The starting design is a 125-residue nanobody that sits against the helices of a PA2169 family four-helix-bundle protein, mostly through its CDR3. All structures and binding outcomes described here are computed predictions, not experimental measurements.

Target sequence: MGSAAKSLVETEGILRIVIEHLIDGQEGFQKLGESAKDETLKRLFLGESLKRAQFRGELESILHQEGVRDLHETGTAAGAFIRIWNGLAARLTGDDGILKAAEEAEHTVIEAYNDALSRDLPDPVKQVLAEQALWIVGRHNAIRSARENGTD

Starting nanobody: QVQLQESGGGTVQPGGSLKLSCSAAPEYTSRINAMGWFRQAPGQEREFVAGINLKTGSTYYADSVKGRFTISRDNAMNAVYLQMNSVKAEDTAVYYCAASELTYFLLRPGAYSYWGQGTQVTVSS

In silico complex, binder last:
Amino acid sequence: MGSAAKSLVETEGILRIVIEHLIDGQEGFQKLGESAKDETLKRLFLGESLKRAQFRGELESILHQEGVRDLHETGTAAGAFIRIWNGLAARLTGDDGILKAAEEAEHTVIEAYNDALSRDLPDPVKQVLAEQALWIVGRHNAIRSARENGTD
Amino acid sequence: QVQLQESGGGTVQPGGSLKLSCSAAPEYTSRINAMGWFRQAPGQEREFVAGINLKTGSTYYADSVKGRFTISRDNAMNAVYLQMNSVKAEDTAVYYCAASELTYFLLRPGAYSYWGQGTQVTVSS
């Protein structure tokens, strides 16, 4: 029965999409962290970049264990995602603009996780995605809280 | 940012009924994919009561309220309701409305990004 091979192909396609968004976030949050003036925001964003790299590695490890060898994903959506973040930050002064850009950009990655979790995935893979999504939601809440408290 | 407003709390006798309401401010409604109700009695952890997936219309209930409570929505007003029937003393709690950008894990408080202030429901004779 070809269930394992079929499951790998389907899982590969789904995970590559999420990985692309994680690469975008890793790069985008790196740039936002480098740009932030407030030290708390800087640590928040640089930490987010590191977590996105960690989550990316977890998904790539799943693909590697299933026999996928050539993981050549670049964030093909990265141009649009990063342009949105840089464009908003450039229009808004100070750390409030960076916070707003981060909040608006995070919605896209949450939708990518919703889409992935809607698919027919092995339960262990769903558990990994679930943990990552819940962490991202928690970070999204922290970014919103920082914005509401006024950091500029 | 999303602002949730609960109403409808109060005192009700055992076996009675109450209807709770929650609305979300319109500027963030496109981000909300699910809404739900949680409750917290003194000295207890916040627990899931009922939820609705706004994309599919699917509803979910904690075992302790299934058959007695009904969650529903009003898409025109971005509002959800909790109809509480056949209430028991154990239903006494502060009830919180919550909203999520996720469409899954709706039984977990960690899935919810936005929370109301809470409304007290007291079941007493």

Numbering runs sequentially along each chain rather than by an antibody scheme. Binder L102, Y104, F105 and R108 cover a largely hydrophobic patch formed by target L117, S118, A130, L134 and V137. Around it, binder E101 makes polar contacts with target H107, N114 and R144, while binder T103, S113 and Y114 hydrogen-bond to target N114, N141 and R144, respectively. From CDR1, R31 rests on target H107 and N33 bonds to target E111. Each trial makes substitutions in the best design so far.

Trial 1 combines A111S and Y114R in CDR3. The alanine grazes target L134 and V137, and the tyrosine lies against target R144 as well as bonding to it. Compared with the starting design, the pair produces much looser predicted binding and is dropped. The variant cannot be placed reliably, but an arginine facing target R144 would plausibly be repelled.

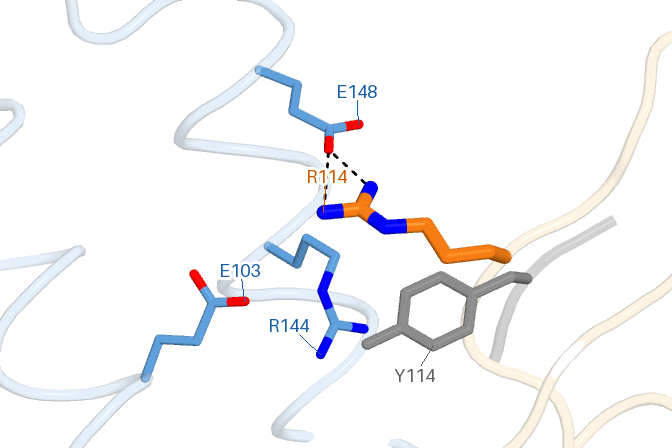
Y114R beside target E103, R144 and E148, with the old side chain gray, the new one orange and target residues blue. Here and below, any dashes link polar atoms that lie close in one sampled model; the discussion ignores those that don't recur across predictions.

Trial 2 makes S113M and Y114P, replacing the hydrogen-bond partners of target N141 and R144. According to the prediction, this makes the binder worse at holding the target, so the starting design stays. The methionine lies against target N141 and S145, and the proline only brushes R144. The new packing probably does not repay the lost hydrogen bonds.

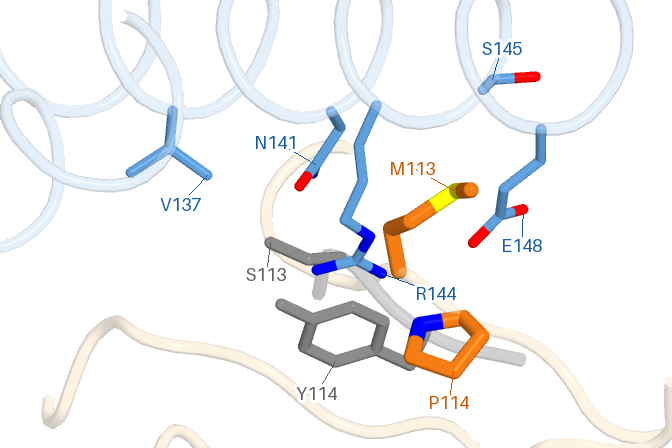
S113M and Y114P beside target N141, R144 and S145.

Trial 3 pairs S30Y in CDR1 with Y104D in CDR3. The serine has no persistent contact, while the old tyrosine rests on target L117 and S118. Our model suggests that the pair enhances recognition of the target, and both are carried forward. Y30 settles on target H107, and D104 has no regular partner. Binder R31 gains a hydrogen bond to the backbone of target E103, while binder E101 loses its bond to target H107. Better anchoring of CDR1 may be the reason, though neither substitution is tested alone.

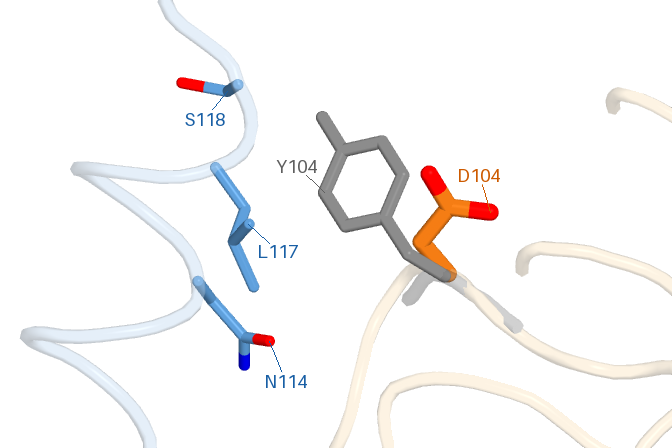
Y104D beside target N114, L117 and S118.

Trial 4 makes L102K and F105L, where the leucine touches target V137 and the phenylalanine covers target L117 and A130. Against the best design so far, this binder shows a large loss of predicted affinity and is set aside. No dependable binding arrangement emerges. Burying a lysine's charge on the hydrophobic patch is a likely cost, though the smaller side chain at 105 may contribute.

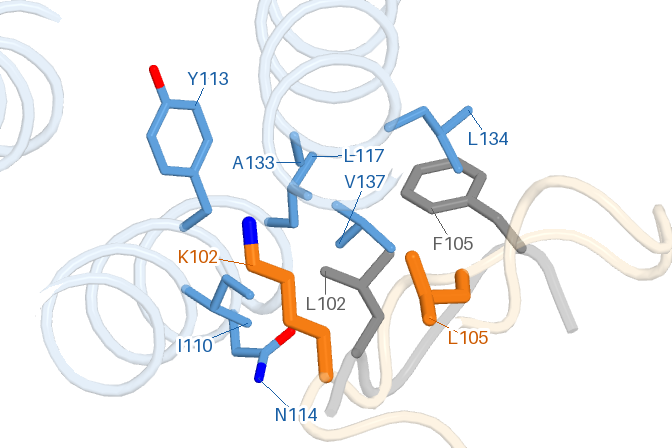
L102K and F105L overlaid on the earlier design's pose, near target I110, L117 and V137.

Trial 5 combines Y28I, at a CDR1 position with no lasting contact, and F105P, which removes the ring from target L117 and A130. From what the model says, the pair likely enhances binding, and both are kept. Neither new residue engages the target consistently. The backbone of binder G110 gains a hydrogen bond to target N141, and binder E101 leaves target I110. Proline may favor a useful loop shape, but the direct contacts do not explain the gain.

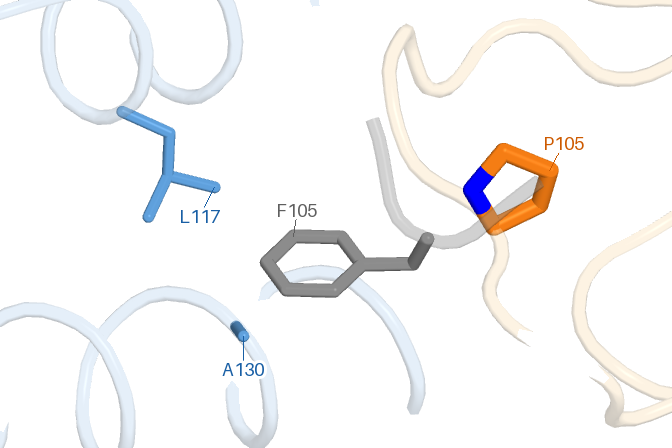
F105P beside target L117 and A130.

Trial 6 makes N53R in CDR2, where the asparagine has no regular target partner, and S113A, which removes the hydroxyl of a residue bonded to target N141. Compared with the best design so far, they produce much looser modelled binding and are not kept. R53 finds no partner either, and A113 only skims target N141 and R144. Binder R31 loses a salt bridge to target E106, although binder T103 gains a bond to target N114. The missing serine bond is a plausible cause, but it is not isolated.

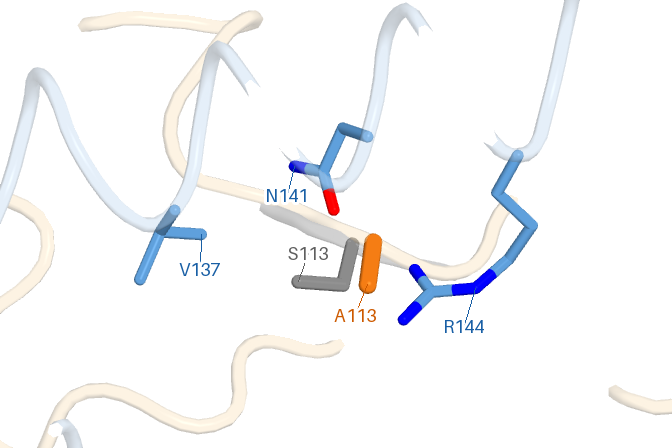
S113A beside target V137, N141 and R144.

Trial 7 replaces two tyrosines with Y30V and Y112Q. The first leans on target H107, and the second bonds to target N141 through its backbone. The prediction makes this binder far worse at holding the target, so both tyrosines stay. V30 loses the contact, Q112 hardly reaches target N141, and binder R31 trades bonds with target E103 and E106 for one with H107. The ring at 112 may help by holding the backbone in position.

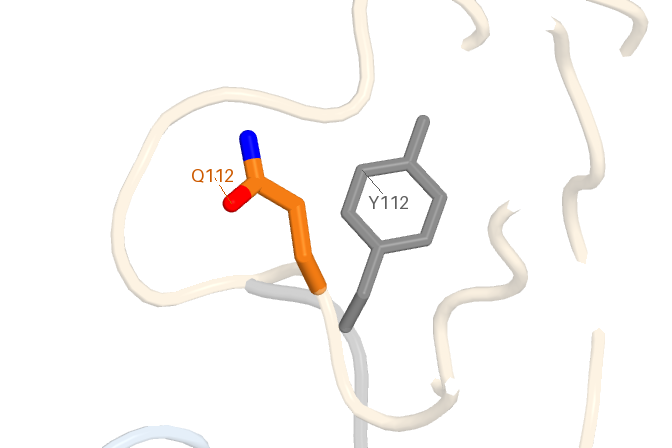
Y112Q, with no target residue close enough to be drawn.

Trial 8 pairs N33F with L102Q. The asparagine hydrogen-bonds to target E111, and the leucine now touches target I110 and V137. Our model suggests that the pair severely hinders recognition, and it is discarded. Without a reliable placement I can only reason from chemistry: phenylalanine cannot supply that hydrogen bond, and glutamine brings a polar amide to a greasy surface.

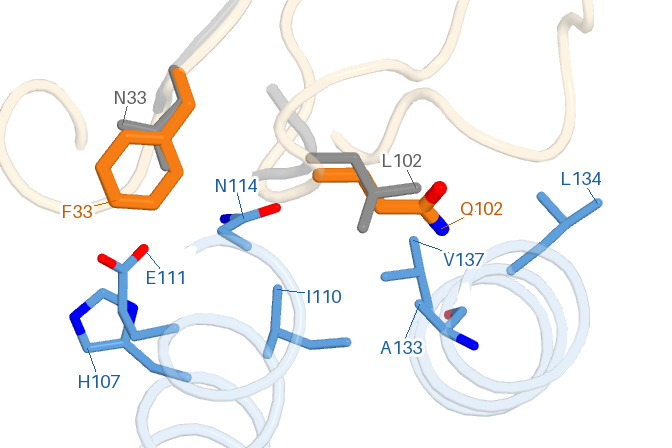
N33F and L102Q overlaid on the earlier design's pose, near target I110, E111 and V137.

Trial 9 makes E101R and S113A. The glutamate has a backbone hydrogen bond to target N114 and sits near the like charge of target E106, while the serine bonds to target N141. Relative to the best design so far, the variant shows a steep loss of computed affinity and is dropped. Its position on the target is uncertain. Charge reversal looks attractive beside E106, but target R144 is also nearby, and S113A, shared with trial 6, could itself account for the loss.

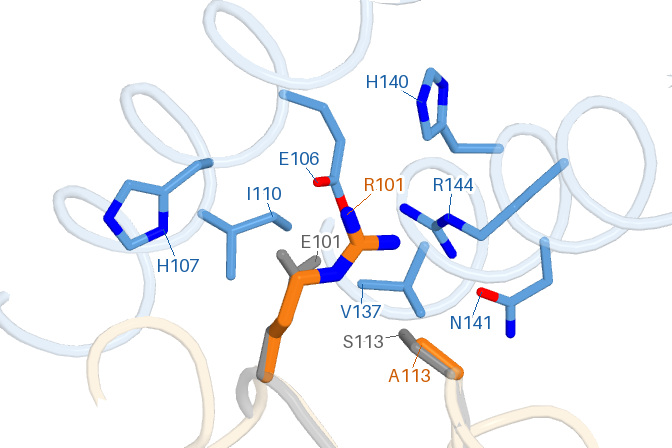
E101R and S113A overlaid on the earlier design's pose, near target E106, N141 and R144.

Trial 10 introduces N53R and P105R at positions that currently make no sustained contact. From what the model says, they likely strengthen binding, and both are carried forward. R105 hydrogen-bonds to target Q127, forms a salt bridge with E131 and lies along A130, E131 and L134. Binder L102 and D104 gain packing on target A133 and A130, respectively, while binder N33 loses its bond to target E111. Arginine seems to suit 105 because its aliphatic stem covers the patch while its charged tip reaches the polar rim. R53 still has no partner, so its share is unclear.

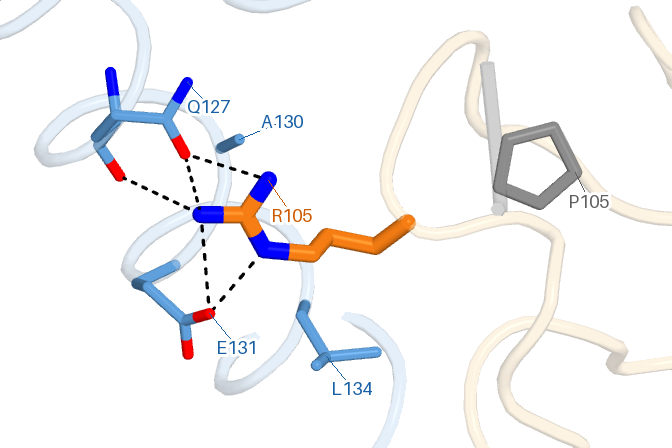
P105R beside target Q127, A130, E131 and L134.

Trial 11 combines L102M and R108D. The leucine nestles among target I110, A133, L134 and V137, and the arginine pairs with target E131 while resting on L134. Compared with the best design so far, they produce far looser predicted binding and are rejected. The model gives no trustworthy arrangement. Aspartate would probably be repelled by target E131, and flexible methionine may fit less snugly than leucine.

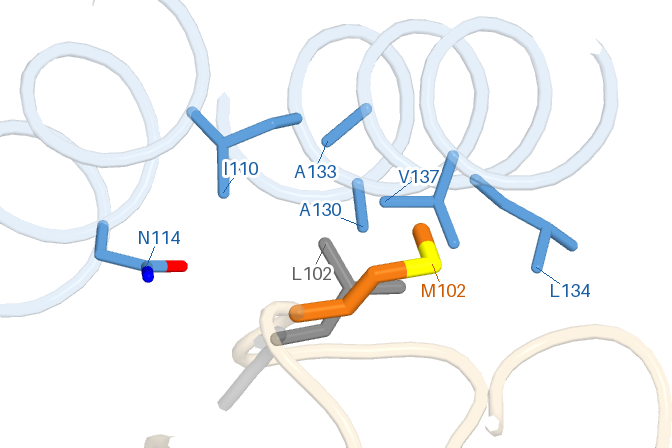
L102M overlaid on the earlier design's pose, near target I110, A133, L134 and V137.

Trial 12 makes Y30S and R105L, replacing the ring on target H107 and the arginine that reaches target Q127 and E131. According to the prediction, the binder becomes worse at holding the target, and neither is kept. S30 makes no lasting contact, and L105 retains only the packing on target A130 and L134. Binder R31 loses bonds to target E103 and E106. Hydrogen bonds recovered by binder N33 and E101 apparently do not compensate.

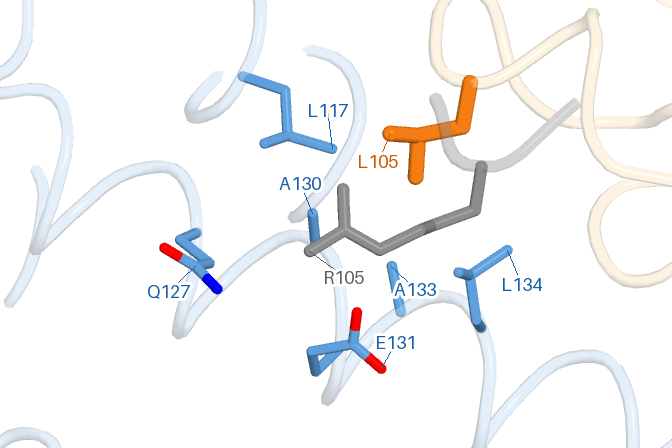
R105L beside target Q127, A130, E131 and L134.

Trial 13 pairs E101Y, at the backbone bond to target N114, with L102Q in the hydrophobic patch. Our model suggests that this greatly hinders recognition, so the design is unchanged. There is no reliable complex to inspect. As in trial 8, burying glutamine is a likely penalty, although the bulky tyrosine could also disturb the loop.

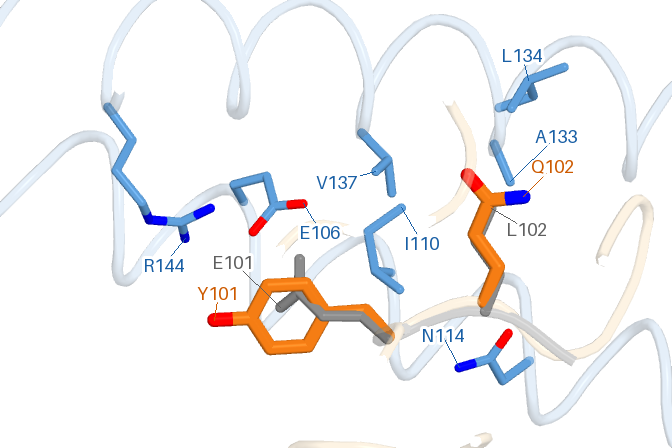
E101Y and L102Q overlaid on the earlier design's pose, near target E106, I110, N114 and V137.

Trial 14 makes R31Q and Y112F. The arginine forms salt bridges with target E103 and E106, bonds to the E103 backbone and rests on H107, close to the like charge of R144. The tyrosine's backbone bonds to target N141. Against the best design so far, this binder shows a large loss of predicted affinity and is set aside. Q31 merely brushes target H107 and R144, while F112 and binder G110 both lack their backbone bonds to target N141. Losing the charge and loosening CDR3 may both matter.

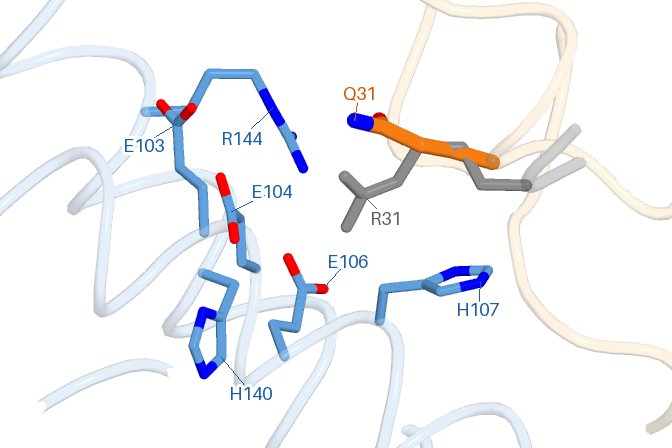
R31Q beside target E103, E106, H107 and R144.

Trial 15 combines Y112S and S113K, neighbors that both hydrogen-bond to target N141. From what the model says, they likely diminish binding sharply, and neither is retained. The variant has no well-defined placement. Removing the ring may leave the loop unsupported, and lysine would bring positive charge near target R144.

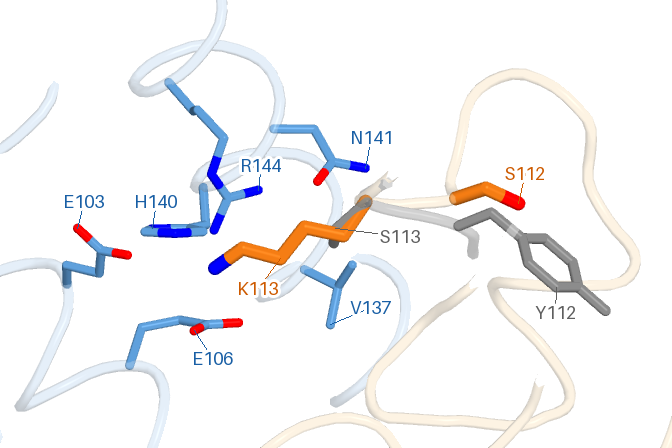
Y112S and S113K overlaid on the earlier design's pose, near target N141 and R144.

Trial 16 makes A111F and S113E, where the alanine lightly touches target L134 and V137 and the serine bonds to target N141. Compared with the best design so far, the pair produces much looser computed binding and is dropped. The new contacts cannot be read with confidence, but both side chains are larger and may crowd a loop that runs close to the helix.

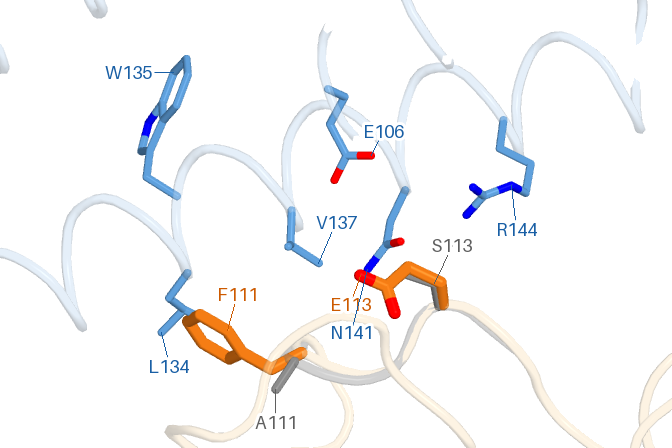
A111F and S113E overlaid on the earlier design's pose, near target L134, V137 and N141.

The best design overall comes from trial 10 and differs from the start by Y28I, S30Y, N53R, Y104D and F105R. It is predicted to bind far better than the starting nanobody, and its interface is modelled with confidence.

Final nanobody: QVQLQESGGGTVQPGGSLKLSCSAAPEITYRINAMGWFRQAPGQEREFVAGIRLKTGSTYYADSVKGRFTISRDNAMNAVYLQMNSVKAEDTAVYYCAASELTDRLLRPGAYSYWGQGTQVTVSS

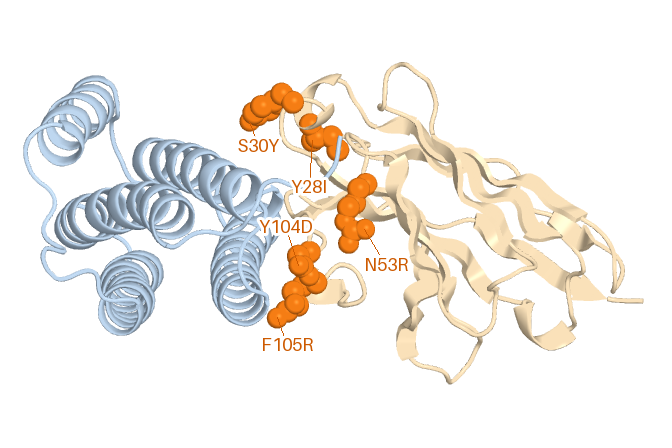
The whole final complex, with the target pale blue, the binder pale orange and side chains that differ from the start as orange spheres.

The predictions favor a hydrophobic center flanked by positive charges, though paired substitutions make each position's role an inference. At the center, they favor leucine at binder 102 against target I110, A133, L134 and V137, with binder E101 and T103 bonding to target N114. On one side, arginines at binder 105 and 108 cross target L134 to reach E131. On the other, binder R31 meets target E103 and E106, and an aromatic Y30 rests on target H107. Target N141 is best served by the backbones of binder G110 and Y112 and a small, polar S113, with binder Y114 lying against target R144. Aromatic side chains appear dispensable at binder 28, 104 and 105.

The predictions disfavor designs that put a polar or charged residue at binder 102, remove the positive charge at 31 or 108, enlarge 111, or replace Y112, S113 or Y114. Positive charge appears useful where it meets a target glutamate, but every variant that adds it at binder 101, 113 or 114, near target R144, fares far worse in the model.